User: The target is a DUF86 domain-containing protein: MREKVKDKGRLEHILQACNDLLASKDKYTFDAVKDDPIIFYGFVKLAEIIGEASYMLTKEFRAKHTEIPWEQMIGLRHVLVHGYYTIKPKQLWNIIEKDIPVLMPQIKQLLDSEKFTEE

The starting antibody Fv, with its heavy (HC) and light (LC) chains each numbered sequentially, is: VH: EVQLVQSGAEVKKPGESLKISCKGSGYNFTGSLIGWVRQMPGKGLEWMGIILVAYDIIRYSPSFQGQVTISADKSITTAYLQWSSLKASDTAMYYCARINFDSNGDDFDLWGQGTLVTVSS VL: DIVMTQTPLSSPVTLGQPASISCRSSQSLVDDDGNTQLSWLQQRPGQPPRLLIYEVSNRASGVPDRFSGSGAGTDFTLKISRVEAEDVGVYYCMQTQYADFTFGGGTKVEIK

A model of the two together, with the target as the first chain:
């Protein structure tokens, strides 16, 4: 359920998943990720966390920050959790290389500058 | 205005190629899932496949795998359905539809007007 | 594939009277969050399909309240409380829980 008081925690989950993805990308080569299904599944799960947390943000919050590609992350999570899509390791690797370094500082800036309601 | 506008009706011969289009406007097309649906004359609806436009992630229905190509061009907010060699059995109405993620499941809340493809000798 | 079975195939209805359309899925359509991935589409003659109902019972924007959906698990019903002339068309149920998405065979509603 989307609630305004939970938006901060969801942003914190996105930030943590971004950090974990970038740290893991620095730790492993693409060949290691492509060839080890356990490592690949770890990357998939981190991307799912980003999409799930994005989906659970209030629509008002997402509408306020249209510079962030919320729908792309939500859509990615959708295709990852539905097992009938085939995502190739290279597709996921490219998303991590191109999109996560842009997303992470955006989320950090929101957490630093936005005023959140607590209960 | 939020809409999907499809290319016009086509009359083709067997063996010819064809690429039909579905242009989205008034919303974030790049972040959307676009699906294609076939309706043969006097028949029901058949799911052909879907594309996540931002990342070119495509799923074809098994019945259509290898029969069509689904693609998109983000720069002009357009999805495509393409045949390399049409058959008479490809005669049908073809719809594109958007999947809305803001519900708890997939809902197909926006449909194109349809493109009639007629393939005859 | 998930089989979606609709009954009746045709529903001739007197203007102003109710109509009821059944849809049965070959498997449960409940997702991991407890939501049920069942939609109803309306296709008026010569027009594209239109979303009527999503997640069993939620009316899409602009859909009159004479349309209602119900059901659980594998058995679903679309009801039109008072059929109007503009309701003539074919109604499809559709599941989006499993790949590939599948449609019921359709139910034609017509005025007798």
């Amino acid at each position: 359920m989307r609630e305004k008081v939970k938006d901060k925690g969801r942003l914190e989950h996105i930030l943590q998943a971004c950090n974990d993805l970038l740290a893991s990308k620095d730790k492993y080569t693409f060949d290691a990720v492509k060839d080890d299904p356990i490592i690949f599944y770890g990357f998939v799960k981190l991307a799912e966390i980003i999409g799930e947390a994005s989906y659970m943000l209030t629509k008002e919050f997402r509408a306020k920050h249209t510079e962030i590609p919320w729908e792309q992350m939500i859509g990615l999570r959708h295709v990852l959790v539905h097992g009938y899509y085939t995502i190739k390791p290279k597709q996921l690797w490219n998303i991590i290389e191109k999109d996560i370094p842009v997303l992470m500082p955006q989320i950090k800036q929101l957490l630093d500058s936005e005023k959140f309601t607590e209960e | 205005e939020v809409q999907l506008v499809q290319s016009g009706a086509e009359v083709k011969k067997p063996g010819e190629s064809l690429k039909i289009s579905c242009k989205g406007s008034g919303y974030n097309f790049t972040g959307s899932l676009i699906g294609w649906v076939r309706q043969m004359p006097g028949k029901g609806l058949e799911w052909m496949g879907i594309i996540l436009v931002a990342y070119d992630i495509i799923r074809y229905s098994p019945s259509f795998q290898g029969q069509v190509t689904i693609s998109a061009d983000k720069s002009i907010t357009t999805a495509y359905l393409q045949w390399s060699s049409l058959k008479a059995s490809d005669t049908a109405m073809y719809y594109c539809a958007r999947i809305n993620f803001d519900s708890n499941g997939d809902d197909f809340d926006l449909w194109g007007q349809g493109t009639l493809v007629t393939v005859s000798s | 594939d998930i089989v979606m079975t609709q009954t009746p195939l045709s529903s001739p209805v007197t203007l102003g009277q109710p109509a009821s359309i059944s849809c049965r899925s070959s498997q449960s359509l409940v997702d991991d969050d407890g939501n049920t991935q069942l939609s109803w589409l309306q296709q008026r003659p010569g027009q594209p399909p239109r979303l009527l109902i999503y997640e069993v019972s939620n009316r899409a924007s602009g859909v009159p309240d004479r349309f209602s959906g119900s059901g659980a698990g594998t058995d679903f019903t679309l009801k039109i409380s008072r059929v109007e002339a503009e309701d003539v068309g074919v109604y499809y149920c559709m599941q989006t829980q499993y790949a590939d998405f599948t449609f019921g065979g359709g139910t034609k509603v017509e005025i007798k």

All structures and binding outcomes here are computed predictions, not measurements.

Does HC T30W/Y55N impair binding to the target?

Reply: Yes, predicted binding is impaired. HC Tyr55 hydrogen-bonds to target Gln72 and Asp99 and lies against Leu76 and Ile95, whereas the shorter Asn reaches only Ile95. HC Trp30 finds no stable contact, so losing the tyrosine is the likelier cause. The starting design remains the parent.

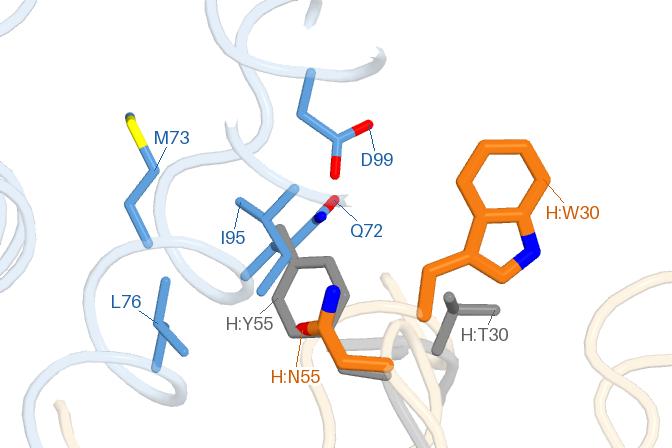
HC Y55N/T30W near target Gln72, Leu76, Ile95 and Asp99, with old side chains gray, new ones orange and target residues blue. These views use one predicted model apiece and draw its polar contacts as dashes; the text counts only contacts that most of the models share.

User: Identify the impact of HC L52F/S103G on binding strength.

Reply: Predicted binding strength increases, and this becomes the parent. HC Leu52 touches target Gly75 and Val79, and Phe adds Gln72 and Leu76. HC Gly103 loses serine's backbone hydrogen bond to target Tyr55. A flat ring plausibly suits the space that a glycine leaves on a helix, though the trial isolates neither substitution.

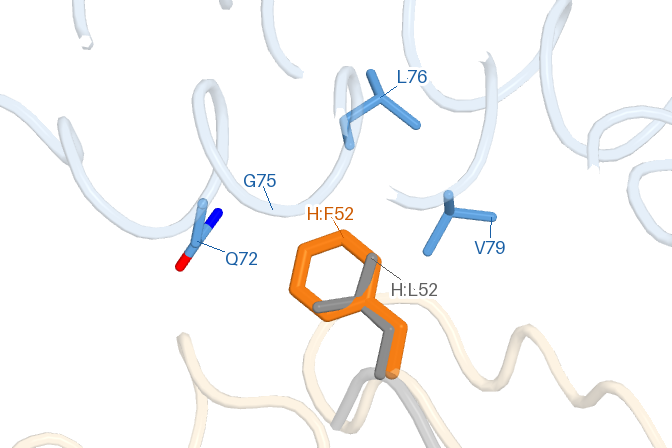
HC L52F beside target Gln72, Gly75, Leu76 and Val79.

User: Is HC F52L/D106F harmful or helpful to the complex?

Reply: It is predicted to be harmful, so the parent stays. HC Leu52 keeps target Gly75 and Leu76 but drops Gln72 and Val79. HC Phe106 rests on target Ile74 and His78 but cannot form aspartate's hydrogen bond to that histidine. Either loss could matter.

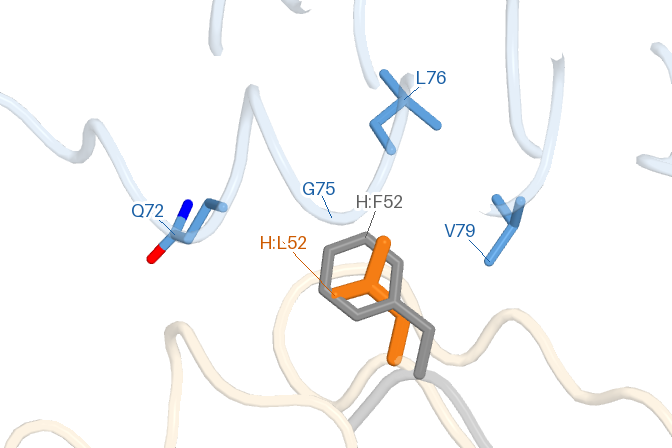
HC F52L beside target Gln72, Gly75, Leu76 and Val79.

User: Does HC L33W/R59T impair binding?

Reply: No, it improves predicted binding, and both substitutions carry forward. HC Leu33 meets target His78 and Val79, while the larger Trp also spans Gly75 and Tyr85. HC Arg59 touches target Thr86 in the parent, and its replacement meets Tyr84 and Tyr85. The indole bridging helix and loop may help, even though HC Phe52 and Tyr55 give up some packing.

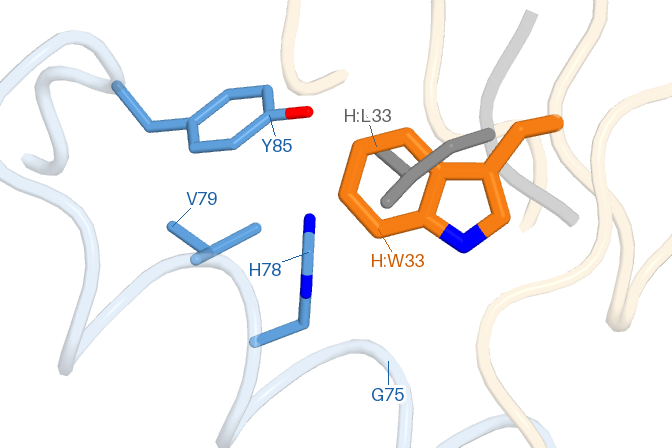
HC L33W with target Gly75, His78, Val79 and Tyr85.

User: Identify the impact of HC N28D/F52L on binding strength.

Reply: Computed binding strength decreases sharply, and the parent is kept. HC Asn28 hydrogen-bonds to target Glu71, a bond that Asp loses, plausibly because the two carboxylates repel. HC Leu52 retains target Gln72 but not Gly75. The binder also shifts, taking HC Trp33 off target His78 and Tyr85.

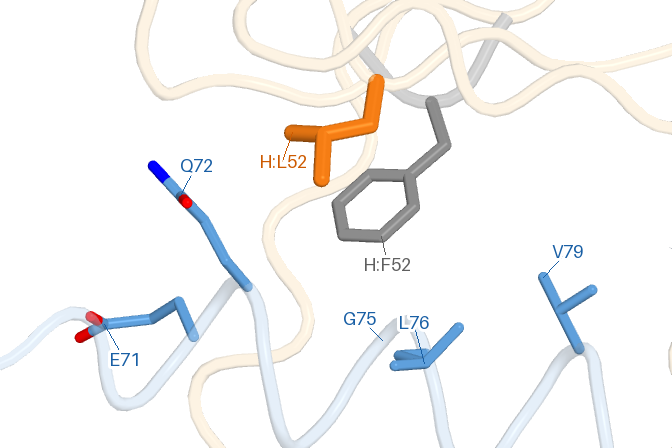
HC F52L near target Glu71, Gln72 and Gly75.

User: Is HC F52L/I57L/N104Q harmful or helpful?

Reply: It is very harmful in the predictions, so the parent stands. HC Leu52 only grazes the helix where Phe sits, and HC Leu57 meets target Ile87 and Gln91 instead of isoleucine's partner, Val79. HC Gln104 touches target Lys59 as Asn does. HC Trp33 again loses target His78 and Tyr85, suggesting that the substitutions at 52 and 57 unsettle neighboring contacts.

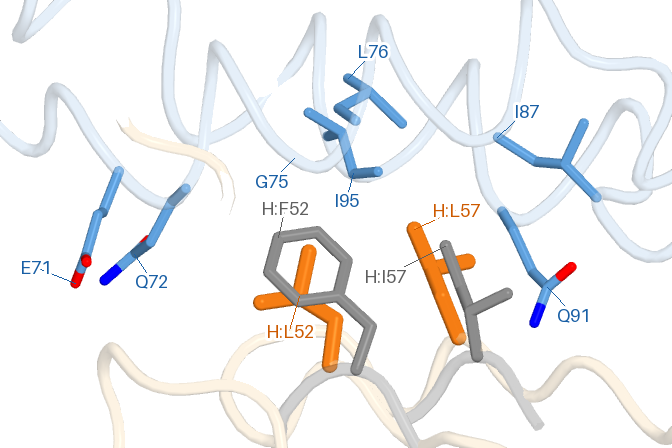
HC I57L/F52L with target Gln72, Gly75, Leu76, Ile87 and Gln91.

User: Does HC G31S/I57L impair binding?

Reply: Yes, predicted binding is greatly impaired, and neither substitution is kept. HC residue 31 only brushes target Glu71 and Gln72 either way, and HC Leu57 keeps target Val79 while adding Tyr85. These contacts do not explain so large a drop. The cost may be indirect, since HC Asn28 loses its bond to target Glu71, and HC Trp33 and Thr59 lose target Tyr85.

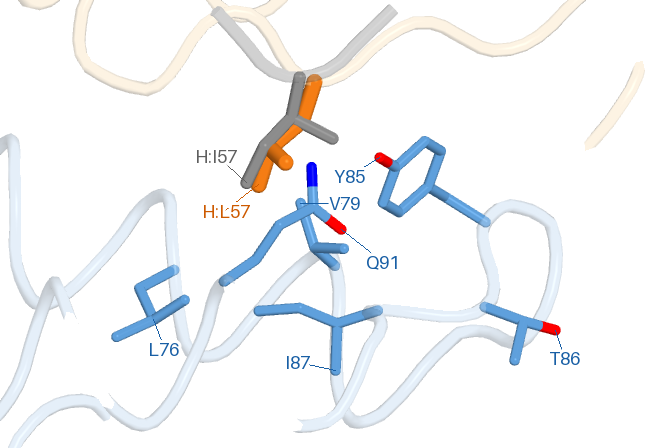
HC I57L near target Val79, Tyr85 and Ile87.

User: How does HC F101L/N104L with LC D32S affect binding strength?

Reply: Modeled binding strength decreases, leaving the parent in place. HC Leu101 still meets target His78, but HC Leu104 loses most of asparagine's contact with target Lys59. LC residue 32 has no lasting contact in either form. The backbone hydrogen bond from HC Asp102 to target Arg62 disappears, so the HC CDR3 loop may sit less well.

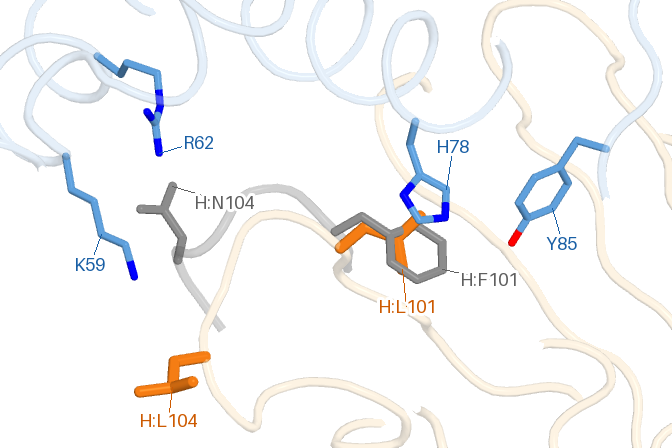
HC F101L/N104L with target Lys59, Arg62 and His78.

User: Is HC F101L with LC Y98E/F101W harmful or helpful?

Reply: Harmful, by prediction, and the parent is unchanged. HC Phe101 lies against target His78, whereas Leu here only skims Ile74 and Gly75. LC residues 98 and 101 stay marginal to target Tyr84 and Tyr85. HC Asp102 again loses its bond to target Arg62, hinting that the HC Phe101 ring helps position its loop.

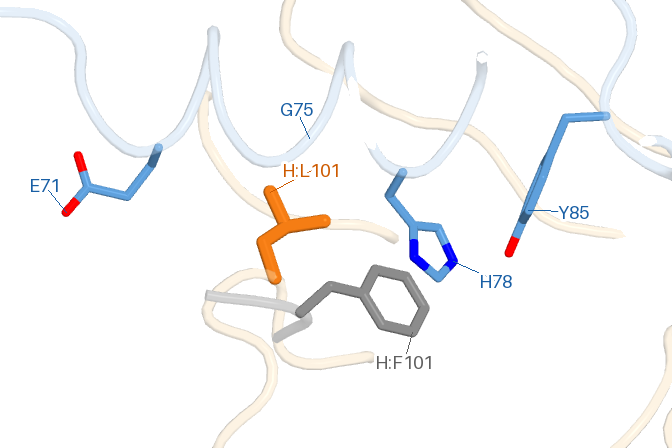
HC F101L near target Gly75 and His78.

User: Does HC F52W/G103S impair binding?

Reply: Yes, binding is predicted to be far weaker, so the parent holds. HC Trp52 keeps target Gly75 but trades Gln72 for Leu76 and Ile95, and HC Ser103 has no consistent partner. The binder moves, separating HC Trp33 from target His78 and HC Ile57 from target Val79. The indole may be too bulky for the space Phe occupies, though losing glycine's flexibility could also count.

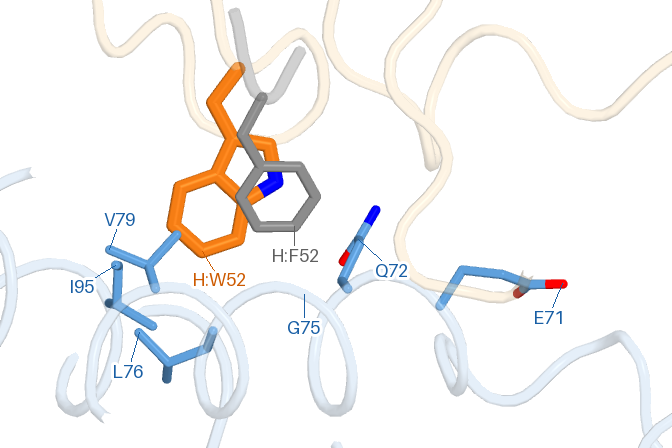
HC F52W with target Gln72, Gly75, Leu76 and Ile95.

User: Identify the impact of HC F52V/D56S/F101S on binding strength.

Reply: Predicted strength falls steeply, and the parent is retained. HC Val52 meets target Val79 instead of Gln72 and Gly75, HC Ser101 loses target His78, and HC residue 56 remains at the fringe near target Gln91. HC Tyr55 also loses its hydrogen bonds to the side chains of target Gln72 and Asp99, bonding to the Gln72 backbone instead. Removing both rings probably leaves the helix poorly covered.

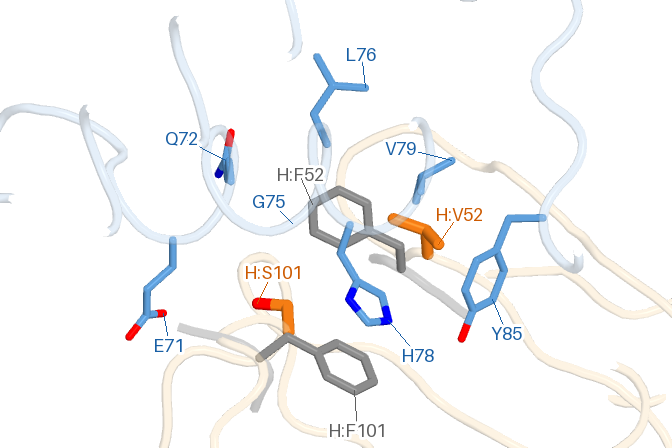
HC F101S/F52V with target Gln72, Gly75, His78 and Val79.

User: Is HC T59R/N104S/D106R harmful or helpful?

Reply: It is predicted to be helpful, making this the new parent. HC Arg59 keeps threonine's contacts with target Tyr84 and Tyr85, and its longer side chain adds a hydrogen bond to the Tyr84 backbone. HC Ser104 eases away from target Lys59, and HC residue 106 has no firm contact before or after. The new bond may contribute, but the reverse substitution belongs to an earlier improvement, so any advantage of Arg may depend on its neighbors.

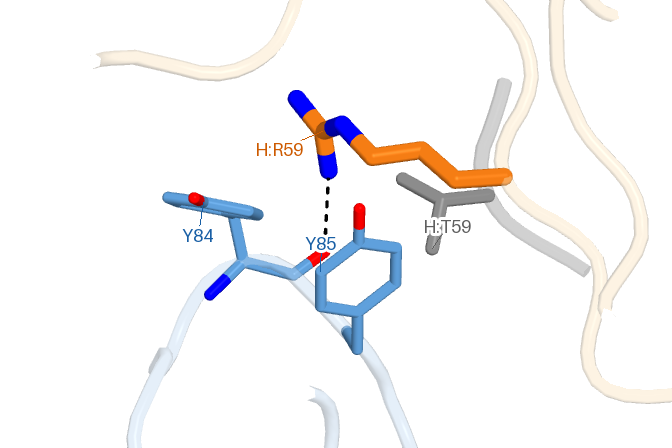
HC T59R beside target Tyr84 and Tyr85.

User: Does HC I57Y/R59W impair binding?

Reply: Yes, computed binding is severely impaired, and the parent stays. In the parent, HC Ile57 touches target Val79 and HC Arg59 holds target Tyr84 and Tyr85. The variant cannot be placed reliably on the target, so its contacts are unknown, and crowding by two large rings is only a guess.

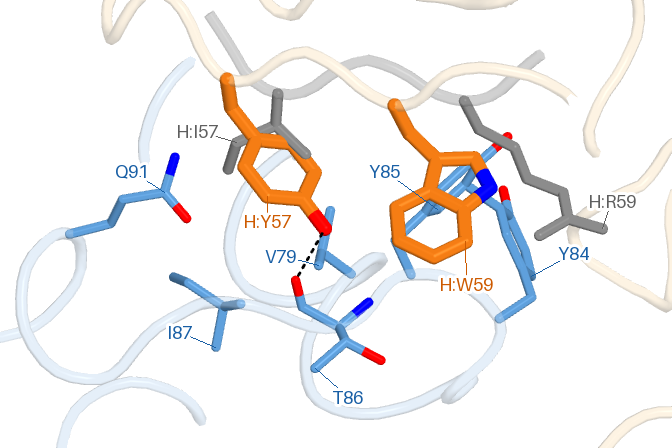
HC I57Y/R59W with target Val79, Tyr84 and Tyr85.

User: What does HC W33L/F52L/R106F do to binding strength?

Reply: Predicted strength decreases greatly, so none of these is kept. HC Leu33 scarcely reaches target Gly75, giving up tryptophan's broad patch, and HC Leu52 loses target Gln72. HC Phe106 gains target His78, but the binder shifts and loses its hydrogen bonds to target Tyr84 and Arg62. A ring at 106 apparently cannot replace those at 33 and 52.

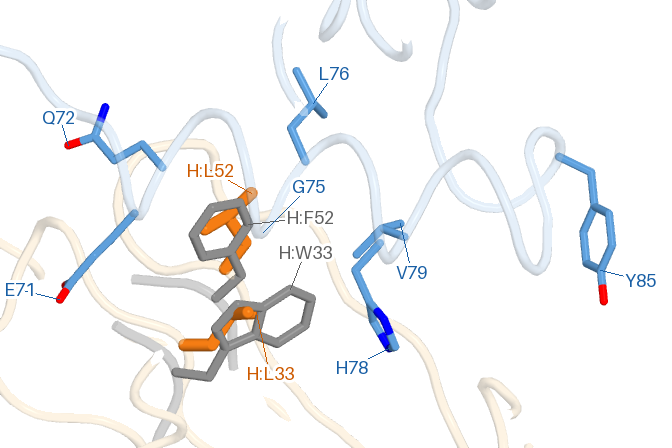
HC F52L/W33L with target Gln72, Gly75, His78, Val79 and Tyr85.

User: Which design ranks highest overall?

Reply: The current parent, which differs from the start by HC L33W/L52F/S103G/N104S/D106R. It is predicted to bind far better than the start, with a confidently modeled interface.

Its sequence is: VH: EVQLVQSGAEVKKPGESLKISCKGSGYNFTGSWIGWVRQMPGKGLEWMGIIFVAYDIIRYSPSFQGQVTISADKSITTAYLQWSSLKASDTAMYYCARINFDGSGRDFDLWGQGTLVTVSS VL: DIVMTQTPLSSPVTLGQPASISCRSSQSLVDDDGNTQLSWLQQRPGQPPRLLIYEVSNRASGVPDRFSGSGAGTDFTLKISRVEAEDVGVYYCMQTQYADFTFGGGTKVEIK

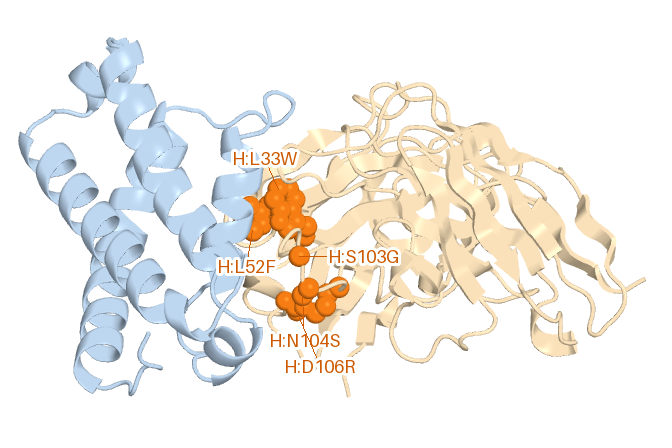
The whole complex, with the target pale blue, the binder pale orange and side chains that differ from the start as orange spheres.

User: What does this target want from a binder?

Reply: The predictions favor aromatic side chains along the target helix from Gln72 to Val79: HC Trp33 bridging to target Tyr85, HC Phe52 over target Gly75, HC Phe101 against target His78, and HC Tyr55 bonding to target Gln72 and Asp99. Around them, they favor a neutral amide at HC Asn28 facing target Glu71, a branched hydrophobe at HC Ile57 on target Val79, and a long hydrogen-bond donor at HC Arg59 reaching the target Tyr84 backbone. The LC adds little beyond Ala99 on target Tyr84.

They disfavor shrinking those aromatics, enlarging HC Phe52 to Trp, an acid at HC 28, Leu at HC 57, and paired rings at HC 57 and 59. Every trial combines substitutions, so each single-position preference is an inference.